Researcher: The target is bacterial DNA polymerase III subunit psi: MLTPEIKTNLILKEIGIKRYSLRTNSDQSLQKKLHLYQKGNILALLENPFRDFNDQYKDLLRAIISSTNLDKGKEINKTITYCSNNELVEEIKDFEKLKLIIFFGKNSFEYNLDCPFIKAPSLNNLANDKNLKKNLWLDIKQNLKID

The starting antibody Fv, numbered sequentially along each chain, is: VH: EVQLVQSGAEVKKPGASVKVSCKASGYLDFFYSFYWVRQAPGQGLEWIGEIKGVEGAANFNEKFKSRATLTVDTSTSTAYLELSSLRSEDTAVYYCARNPYLSYWGQGTLVTVSS VL: DIQMTQSPSSLSASVGDRVTITCKASQNVGDDLAWFQQKPGKAPKGLIYSASSLQSGVPSRFSGSGSGTDFTLTISSLQPEDFATYYCQQSYDLPGTFGQGTKVEIK

Modelled complex:
């Protein structure tokens, strides 16, 4: 008994989508997830979806973004899957009118972006350490060229 | 949980000044701002101004700019609103609030201005 | 200053009713609109931010919609604790003006 989805997969396999399917399966096994939160001109890159954070971390992220005065506009949540830094960069480039990108958590990004990019501690670490918050605030000021 | 505790009610004569305090419990944070909103008896809400909790930079409703002073004492996590040259129409409950999106409010401070 | 006009000024409703409150801005405020609930003798409580985003701990029966100049707060099934005055506020430009309020009363 074959469902439409199983029949479709069998047809794609027969006509040579094996290469695409194998590449997709390999990509899925090596793929990374990143959760994007945009508010206005600020894009936050998160290791967990925004809605899965407790209230303390949600409030902290919202406060960080609102402190820039660049938070007017859309609120967008998106989860992306990527295999390479180039794919990640292309996903980020689809976002319009960005003035600052902040990655919260452990990251290994080594690439150029047209937009200022900050590597920040996780929201958990920030919430528990005043010096980490101070350092992030100074980094934001410098990258946005605020006195 | 964040709590904002305000100073007690005040009775003032016209021409005097009042200073209302707002003590924040919980987290010290470089990203938080304090907001001040008032409500005259039987009336709606009126935005007065805001102040950044660490930097002390303030923005005012132009209506109050010449008479209002906003300060923050970071050592005590306390924000202050001082309103000078009081008039009877300044009789109101004065609220402090905090970002993000005014999600935390103090209990309010009644200021009565009468001769 | 951006003027915020709420409609209606008051309404009477029964528990279980669907309640709709509107807010109109005198100019485009994008999505920078919030909704607050206030009970007598109490401070306001945030319900909705950014036009449609629910504040933490707010019941899902509350929802917000709209963009630009026309905004709506909806309570899908009114509960006894929802009898209060509701305010909208724009945060697009200084000063962050509030609407005049809408009182929701027991019918």
């Amino acid at each position: 008994m074959l469902t439409p989805e199983i029949k479709t997969n069998l047809i794609l396999k027969e006509i040579g989508i094996k290469r695409y399917s194998l590449r997709t399966n390999s990509d899925q096994s090596l793929q990374k997830k990143l959760h994007l939160y945009q508010k206005g001109n600020i894009l936050a890159l998160l290791e967990n979806p925004f809605r899965d954070f407790n209230d303390q971390y949600k409030d902290l992220l919202r406060a960080i973004i609102s402190s820039t005065n660049l938070d007017k506009g859309k609120e967008i949540n998106k989860t992306i899957t990527y295999c390479s830094n180039n794919e990640l960069v292309e996903e980020i480039k689809d976002f319009e009118k960005l003035k600052l990108i902040i990655f919260f958590g452990k990251n290994s990004f080594e690439y150029n972006l047209d937009c200022p990019f900050i590597k920040a501690p996780s929201l958990n670490n920030l919430a528990n350490d005043k010096n980490l918050k101070k350092n992030l605030w100074l980094d934001i000021k410098q990258n946005l060229k605020i006195d | 949980e964040v709590q904002l505790v305000q100073s007690g009610a005040e009775v003032k004569k016209p021409g005097a000044s009042v200073k209302v305090s707002c003590k924040a419990s919980g987290y010290l944070d470089f990203f938080y701002s304090f907001y001040w909103v008032r409500q005259a008896p039987g009336q709606g809400l009126e935005w007065i101004g805001e102040i950044k909790g660490v930097e002390g930079a303030a923005n005012f409703n132009e209506k109050f700019k010449s008479r209002a002073t906003l300060t923050v004492d970071t050592s005590t996590s306390t924000a202050y609103l001082e309103l000078s040259s009081l008039r009877s129409e300044d009789t109101a409950v004065y609220y402090c609030a905090r970002n993000p999106y005014l999600s935390y409010w103090g209990q309010g401070t009644l200021v009565t201005v009468s001769s | 200053d951006i003027q915020m006009t709420q409609s209606p000024s008051s309404l009477s409703a029964s528990v279980g009713d669907r309640v709709t409150i509107t807010c109109k801005a005198s100019q485009n405020v994008g999505d920078d609109l919030a909704w607050f609930q206030q009970k007598p003798g109490k401070a306001p409580k945030g319900l909705i931010y950014s036009a449609s985003s629910l504040q933490s701990g707010v019941p899902s029966r509350f929802s917000g919609s709209g963009s630009g100049t026309d905004f709506t707060l909806t309570i899908s099934s009114l509960q006894p604790e929802d009898f209060a005055t509701y305010y909208c506020q724009q945060s697009y430009d200084l000063p962050g003006t509030f609407g005049q309020g809408t009182k929701v009363e027991i019918k």

Modeller: Every structure and every effect on binding here is a computational prediction, not a measurement.

Researcher: The first trial pairs VH F30L with VL D32N. What happens?

Modeller: The pair is predicted to be tolerated, with no real gain, so the starting design remains the template, the best so far. In CDR-H1, VH Phe30 lies against target Lys130, Lys133, Lys134 and Trp137, while the smaller leucine reaches only Lys133 and Lys134. In CDR-L1, the asparagine stays against target Lys72 and adds a hydrogen bond to Lys39. VL Tyr49 also loses its hold on target Glu75. Gains and losses may simply cancel.

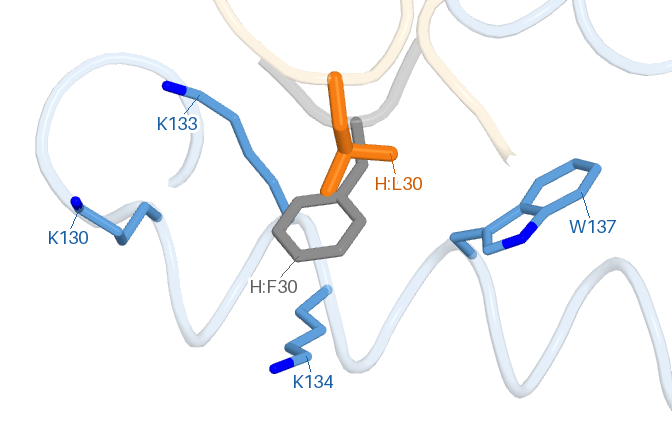
VH F30L is shown with the old side chain gray, the new one orange, and target Lys130, Lys133, Lys134 and Trp137 blue. Throughout, dashed lines are the polar contacts of just the one model drawn; the description keeps to bonds found in a majority of the models.

Researcher: What about VL D32E alone?

Modeller: The predicted effect is neutral, and the template stays. Glutamate keeps the negative charge and is one carbon longer. It still touches target Lys72, and adds a salt bridge to target Lys39 and a hydrogen bond to the Gly73 backbone. The chemistry suits this lysine-rich patch, but the extra contacts bring no clear benefit.

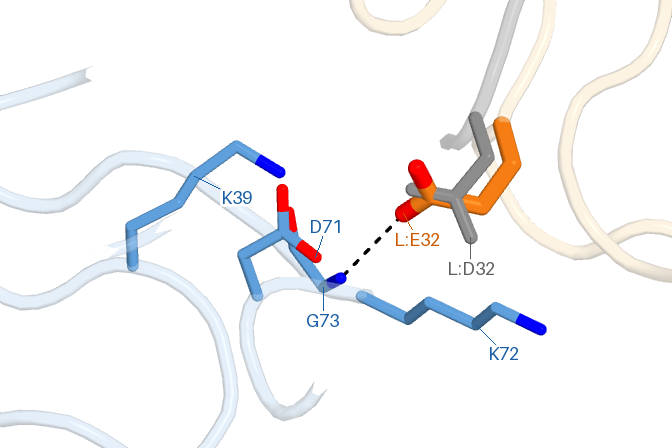
VL D32E is shown with target Lys39, Asp71, Lys72 and Gly73.

Researcher: How does VH Y101H with VL Y49H fare?

Modeller: The modelled interaction is about as strong as before, so neither is kept. Both tyrosines rest against target Arg62, and VL Tyr49, a framework residue, also hydrogen bonds to it and to target Glu75. Both histidines leave Arg62: VH His101 only grazes target Lys39 and Asp71, and VL His49 just leans on Glu75. Those tyrosine contacts seem dispensable, although a new one between VH Leu28 and target Leu60 may compensate.

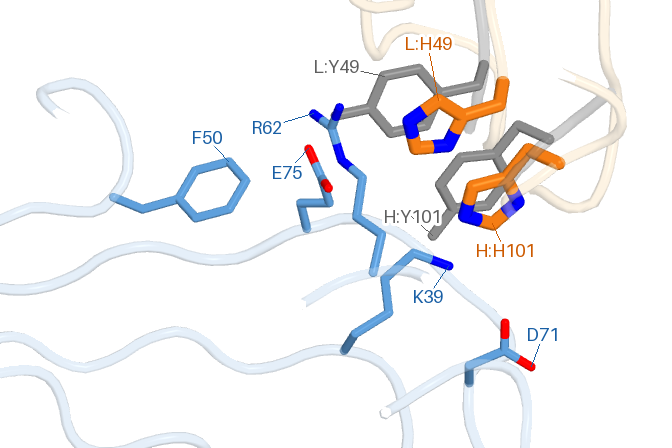
VL Y49H and VH Y101H are shown with target Lys39, Phe50, Arg62, Asp71 and Glu75.

Researcher: And VH Y32D/N99L?

Modeller: Predicted binding hardly changes, and the template stands. VH Tyr32 touches target Ala63, and VH Asn99 in CDR-H3 hydrogen bonds to target Ser66, which a leucine side chain cannot do. Neither replacement makes a lasting contact. VL Tyr49 loses its hydrogen bonds too, while VL Asp31 gains one to the backbone of target Glu75. The contacts don't explain why these losses cost so little.

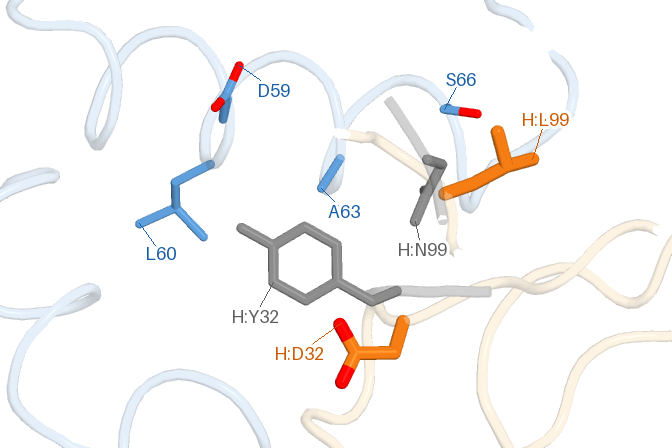
VH Y32D/N99L is shown with target Asp59, Leu60, Ala63 and Ser66.

Researcher: What do VH Y104R and VL Y49D do together?

Modeller: They are predicted to be tolerated, without displacing the template. VH Tyr104 lies against target Asp59 and hydrogen bonds to it, and arginine makes a salt bridge there instead. VL Asp49 likewise trades the tyrosine's contacts with target Arg62 and Glu75 for a salt bridge to Arg62. Charged groups pay to shed water, which may be why matching charges do no better than tyrosines.

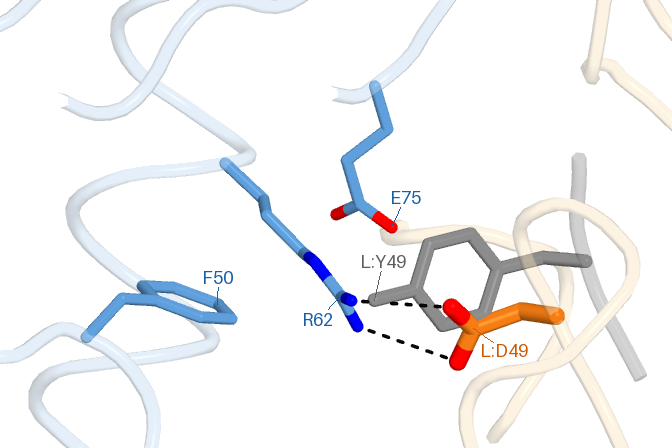
VL Y49D is shown with target Phe50, Arg62 and Glu75.

Researcher: What comes of VL G30Y/S91V?

Modeller: The modelled interaction gets stronger, and this becomes the template. VL Gly30 has no stable contact, whereas tyrosine reaches target Gly73, where the lack of a side chain can let a ring approach the backbone. In CDR-L3, VL Val91 keeps serine's hydrogen bond to target Lys72, since it comes from the main chain. VL Tyr92 now rests against that lysine, though VL Tyr49 loses its hydrogen bonds and its contact with target Glu75. Closer packing around this target loop may explain the gain, but neither mutation can be credited alone.

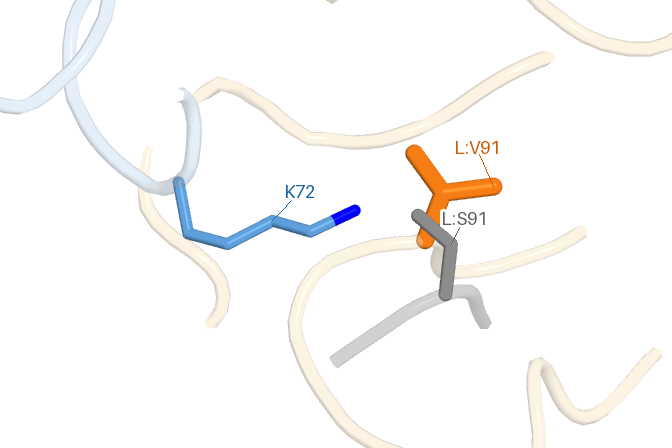
VL S91V is shown with target Lys72.

Researcher: How about VL D31L/Y92F?

Modeller: The predicted effect is negative, so both are dropped. VL Asp31 touches target Lys74 in the template, and leucine gives up that contact. VL Phe92 still lies against target Lys72 but lacks tyrosine's hydroxyl. Removing polar groups beside two lysines plausibly hurts, though the trial doesn't separate the two mutations.

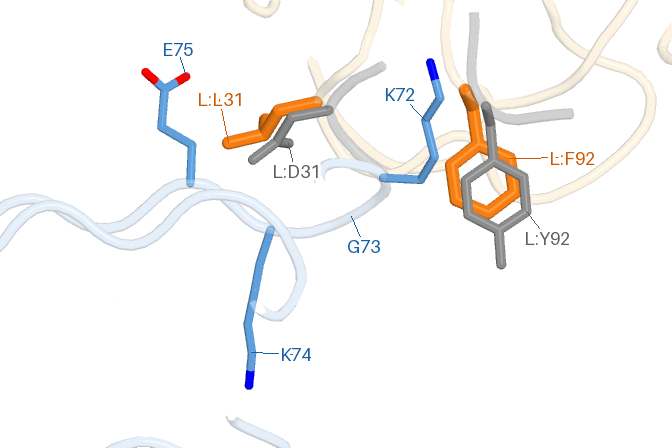
VL D31L/Y92F is shown with target Lys72, Gly73, Lys74 and Glu75.

Researcher: What does VH G53I do in CDR-H2?

Modeller: Its predicted effect is neutral, leaving the template as it is. Neither glycine nor the bulkier isoleucine engages the target steadily. Contacts shift elsewhere without net benefit: VH Tyr27 gains a hydrogen bond to target Lys133, for example, and VH Glu55 loses one to target Trp137.

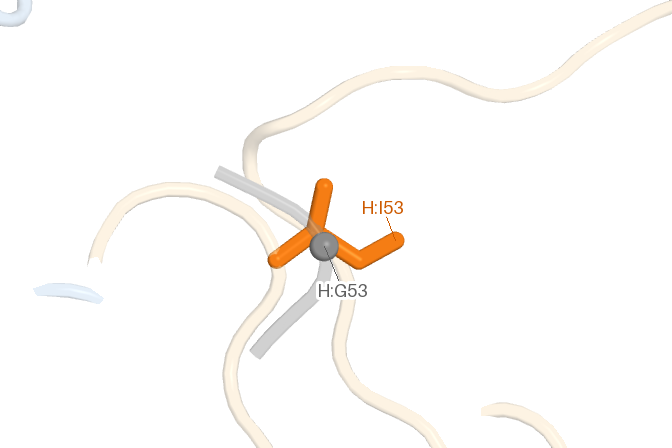
VH G53I is shown, with no target residue close enough to draw.

Researcher: And VL D32L?

Modeller: That is predicted to be severely damaging, and the template keeps its aspartate. In this template, VL Asp32 forms a salt bridge with target Lys39, touches Lys72 and hydrogen bonds to the Gly73 backbone. Leucine is similar in size but can make neither polar interaction, and merely brushes Lys39 and Gly73. Other losses include the hydrogen bonds from VL Val91 to target Lys72 and from VH Tyr104 to target Asp59. Since asparagine and glutamate are tolerated in the starting design, the likely requirement is a polar side chain that accepts hydrogen bonds, not necessarily a charged one.

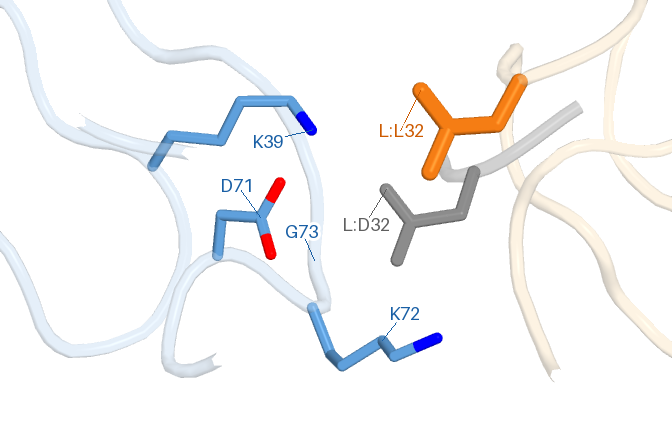
VL D32L is shown with target Lys39, Asp71, Lys72 and Gly73.

Researcher: What happens with VH E55N/P100V?

Modeller: The pair is predicted to be advantageous, and both enter the template. VH Glu55 has a salt bridge to target Lys141 and both touches and hydrogen bonds to Trp137, and asparagine keeps none of this. VH Pro100 sits against target Asp59 and Arg62, whereas valine only skims target Asp71 and Lys72. The one clear addition is a hydrogen bond from VH Asn99 to target Asp59. Replacing a rigid proline might let CDR-H3 settle differently, but the contacts explain the gain poorly, and either mutation could be responsible.

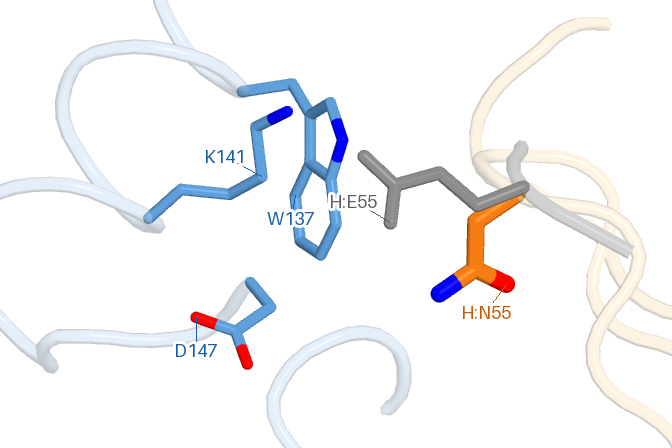
VH E55N is shown with target Trp137, Lys141 and Asp147.

Researcher: How does VH Y32H/Y101W compare?

Modeller: The modelled interaction holds about level, so neither is carried forward. VH Tyr32 now lies against target Asp59, Leu60 and Ala63 and hydrogen bonds to the Leu60 backbone. Histidine keeps Ala63 and bonds to the Asp59 backbone instead. VH Trp101 rests on target Arg62 as tyrosine does, so the larger ring finds no new partner.

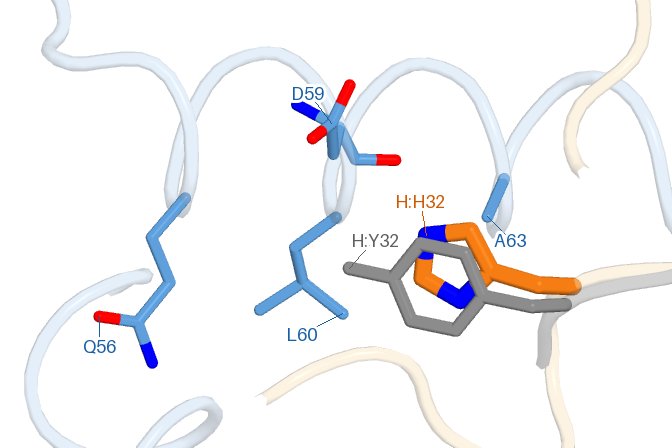
VH Y32H is shown with target Gln56, Asp59, Leu60 and Ala63.

Researcher: What about VH Y32D by itself?

Modeller: The predicted effect is positive, and it joins the template. Aspartate keeps only the contact with target Ala63, giving up Asp59 and Leu60, while nearby VH Asp29 gains packing against target Lys133. A shorter side chain may let CDR-H1 seat better, although that same Lys133 contact appears in the histidine trial without a benefit. This mutation also brings no gain alongside VH N99L in the starting design, so its value seems to depend on its surroundings.

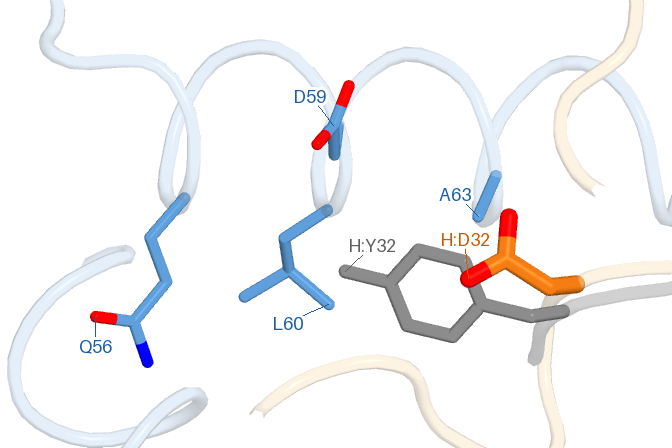
VH Y32D is shown with target Gln56, Asp59, Leu60 and Ala63.

Researcher: What follows from VH G53I with VL P95V?

Modeller: Predicted binding is essentially unchanged, and so is the template. Neither position holds a contact with the target before or after. VL Leu94, next to the replaced CDR-L3 proline, comes to touch target Asn69, with no evident payoff.

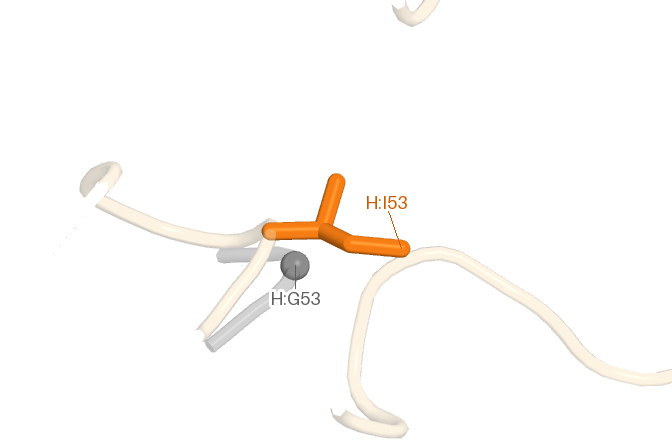
VH G53I is shown without target residues, as none is near enough.

Researcher: And VH G53I with VL S52T?

Modeller: This pair is predicted to be tolerated but no better, so it is not adopted. Threonine adds a methyl group in CDR-L2, yet neither site has a steady target partner in either form. VL Asp31 picks up a hydrogen bond to the backbone of target Glu75, apparently to little effect.

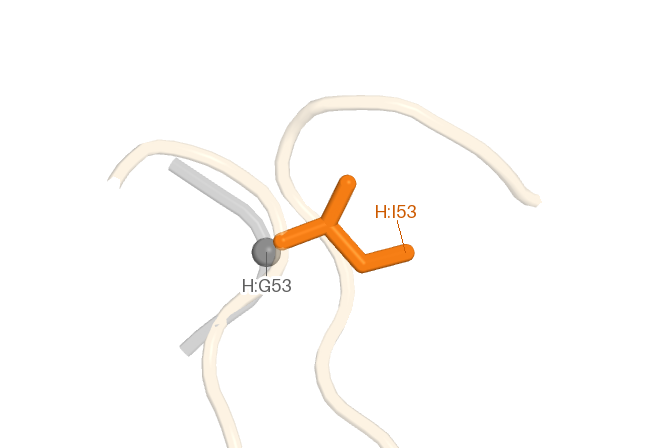
VH G53I is shown, with no target residue within drawing range.

Researcher: Which design comes out best overall?

Modeller: It is the template carrying VH Y32D/E55N/P100V and VL G30Y/S91V. Its modelled interaction is far stronger than that of the starting design, and its interface is predicted with confidence. Its sequence is: VH: EVQLVQSGAEVKKPGASVKVSCKASGYLDFFDSFYWVRQAPGQGLEWIGEIKGVNGAANFNEKFKSRATLTVDTSTSTAYLELSSLRSEDTAVYYCARNVYLSYWGQGTLVTVSS VL: DIQMTQSPSSLSASVGDRVTITCKASQNVYDDLAWFQQKPGKAPKGLIYSASSLQSGVPSRFSGSGSGTDFTLTISSLQPEDFATYYCQQVYDLPGTFGQGTKVEIK

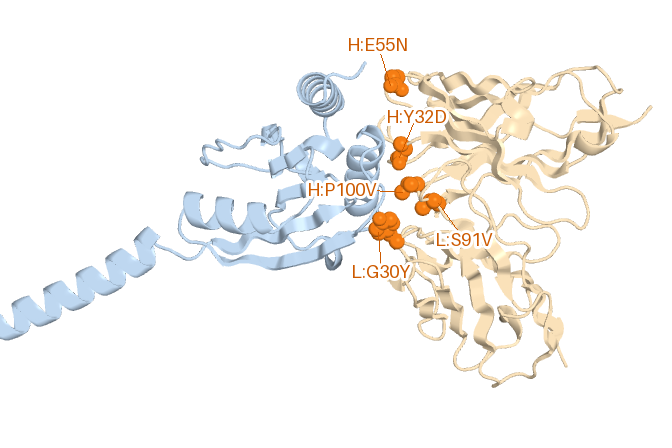
The whole final complex is shown with the target pale blue, the binder pale orange and the side chains that differ from the start as orange spheres.

Researcher: So what does this target want from a binder?

Modeller: The predictions favor hydrophobic side chains against its helices. VH Phe30, Phe31 and Val54 together cover a patch around target Ala63, Ile64, Leu136 and Trp137, with VH Asp29 pairing with target Lys133. Of these, only VH position 30 is varied, and it tolerates leucine in a paired trial. Hydrogen bond donors at VH 27, 99 and 104 meet target Asp59, while the tyrosines at VH 101 and VL 49 lie on target Arg62 but appear replaceable.

At target Lys39 and the loop from Lys72 to Lys74, the predictions favor a hydrogen bond acceptor such as aspartate at VL 32, supported by VL Tyr30 and Val91 as a pair. They also favor VH Asn55 with Val100 and, in that setting, a short aspartate at VH 32. Extra bulk at VH 53 offers no predicted gain. The changes they argue against strip polar groups from beside the target's lysines: VL D31L/Y92F and, above all, VL D32L.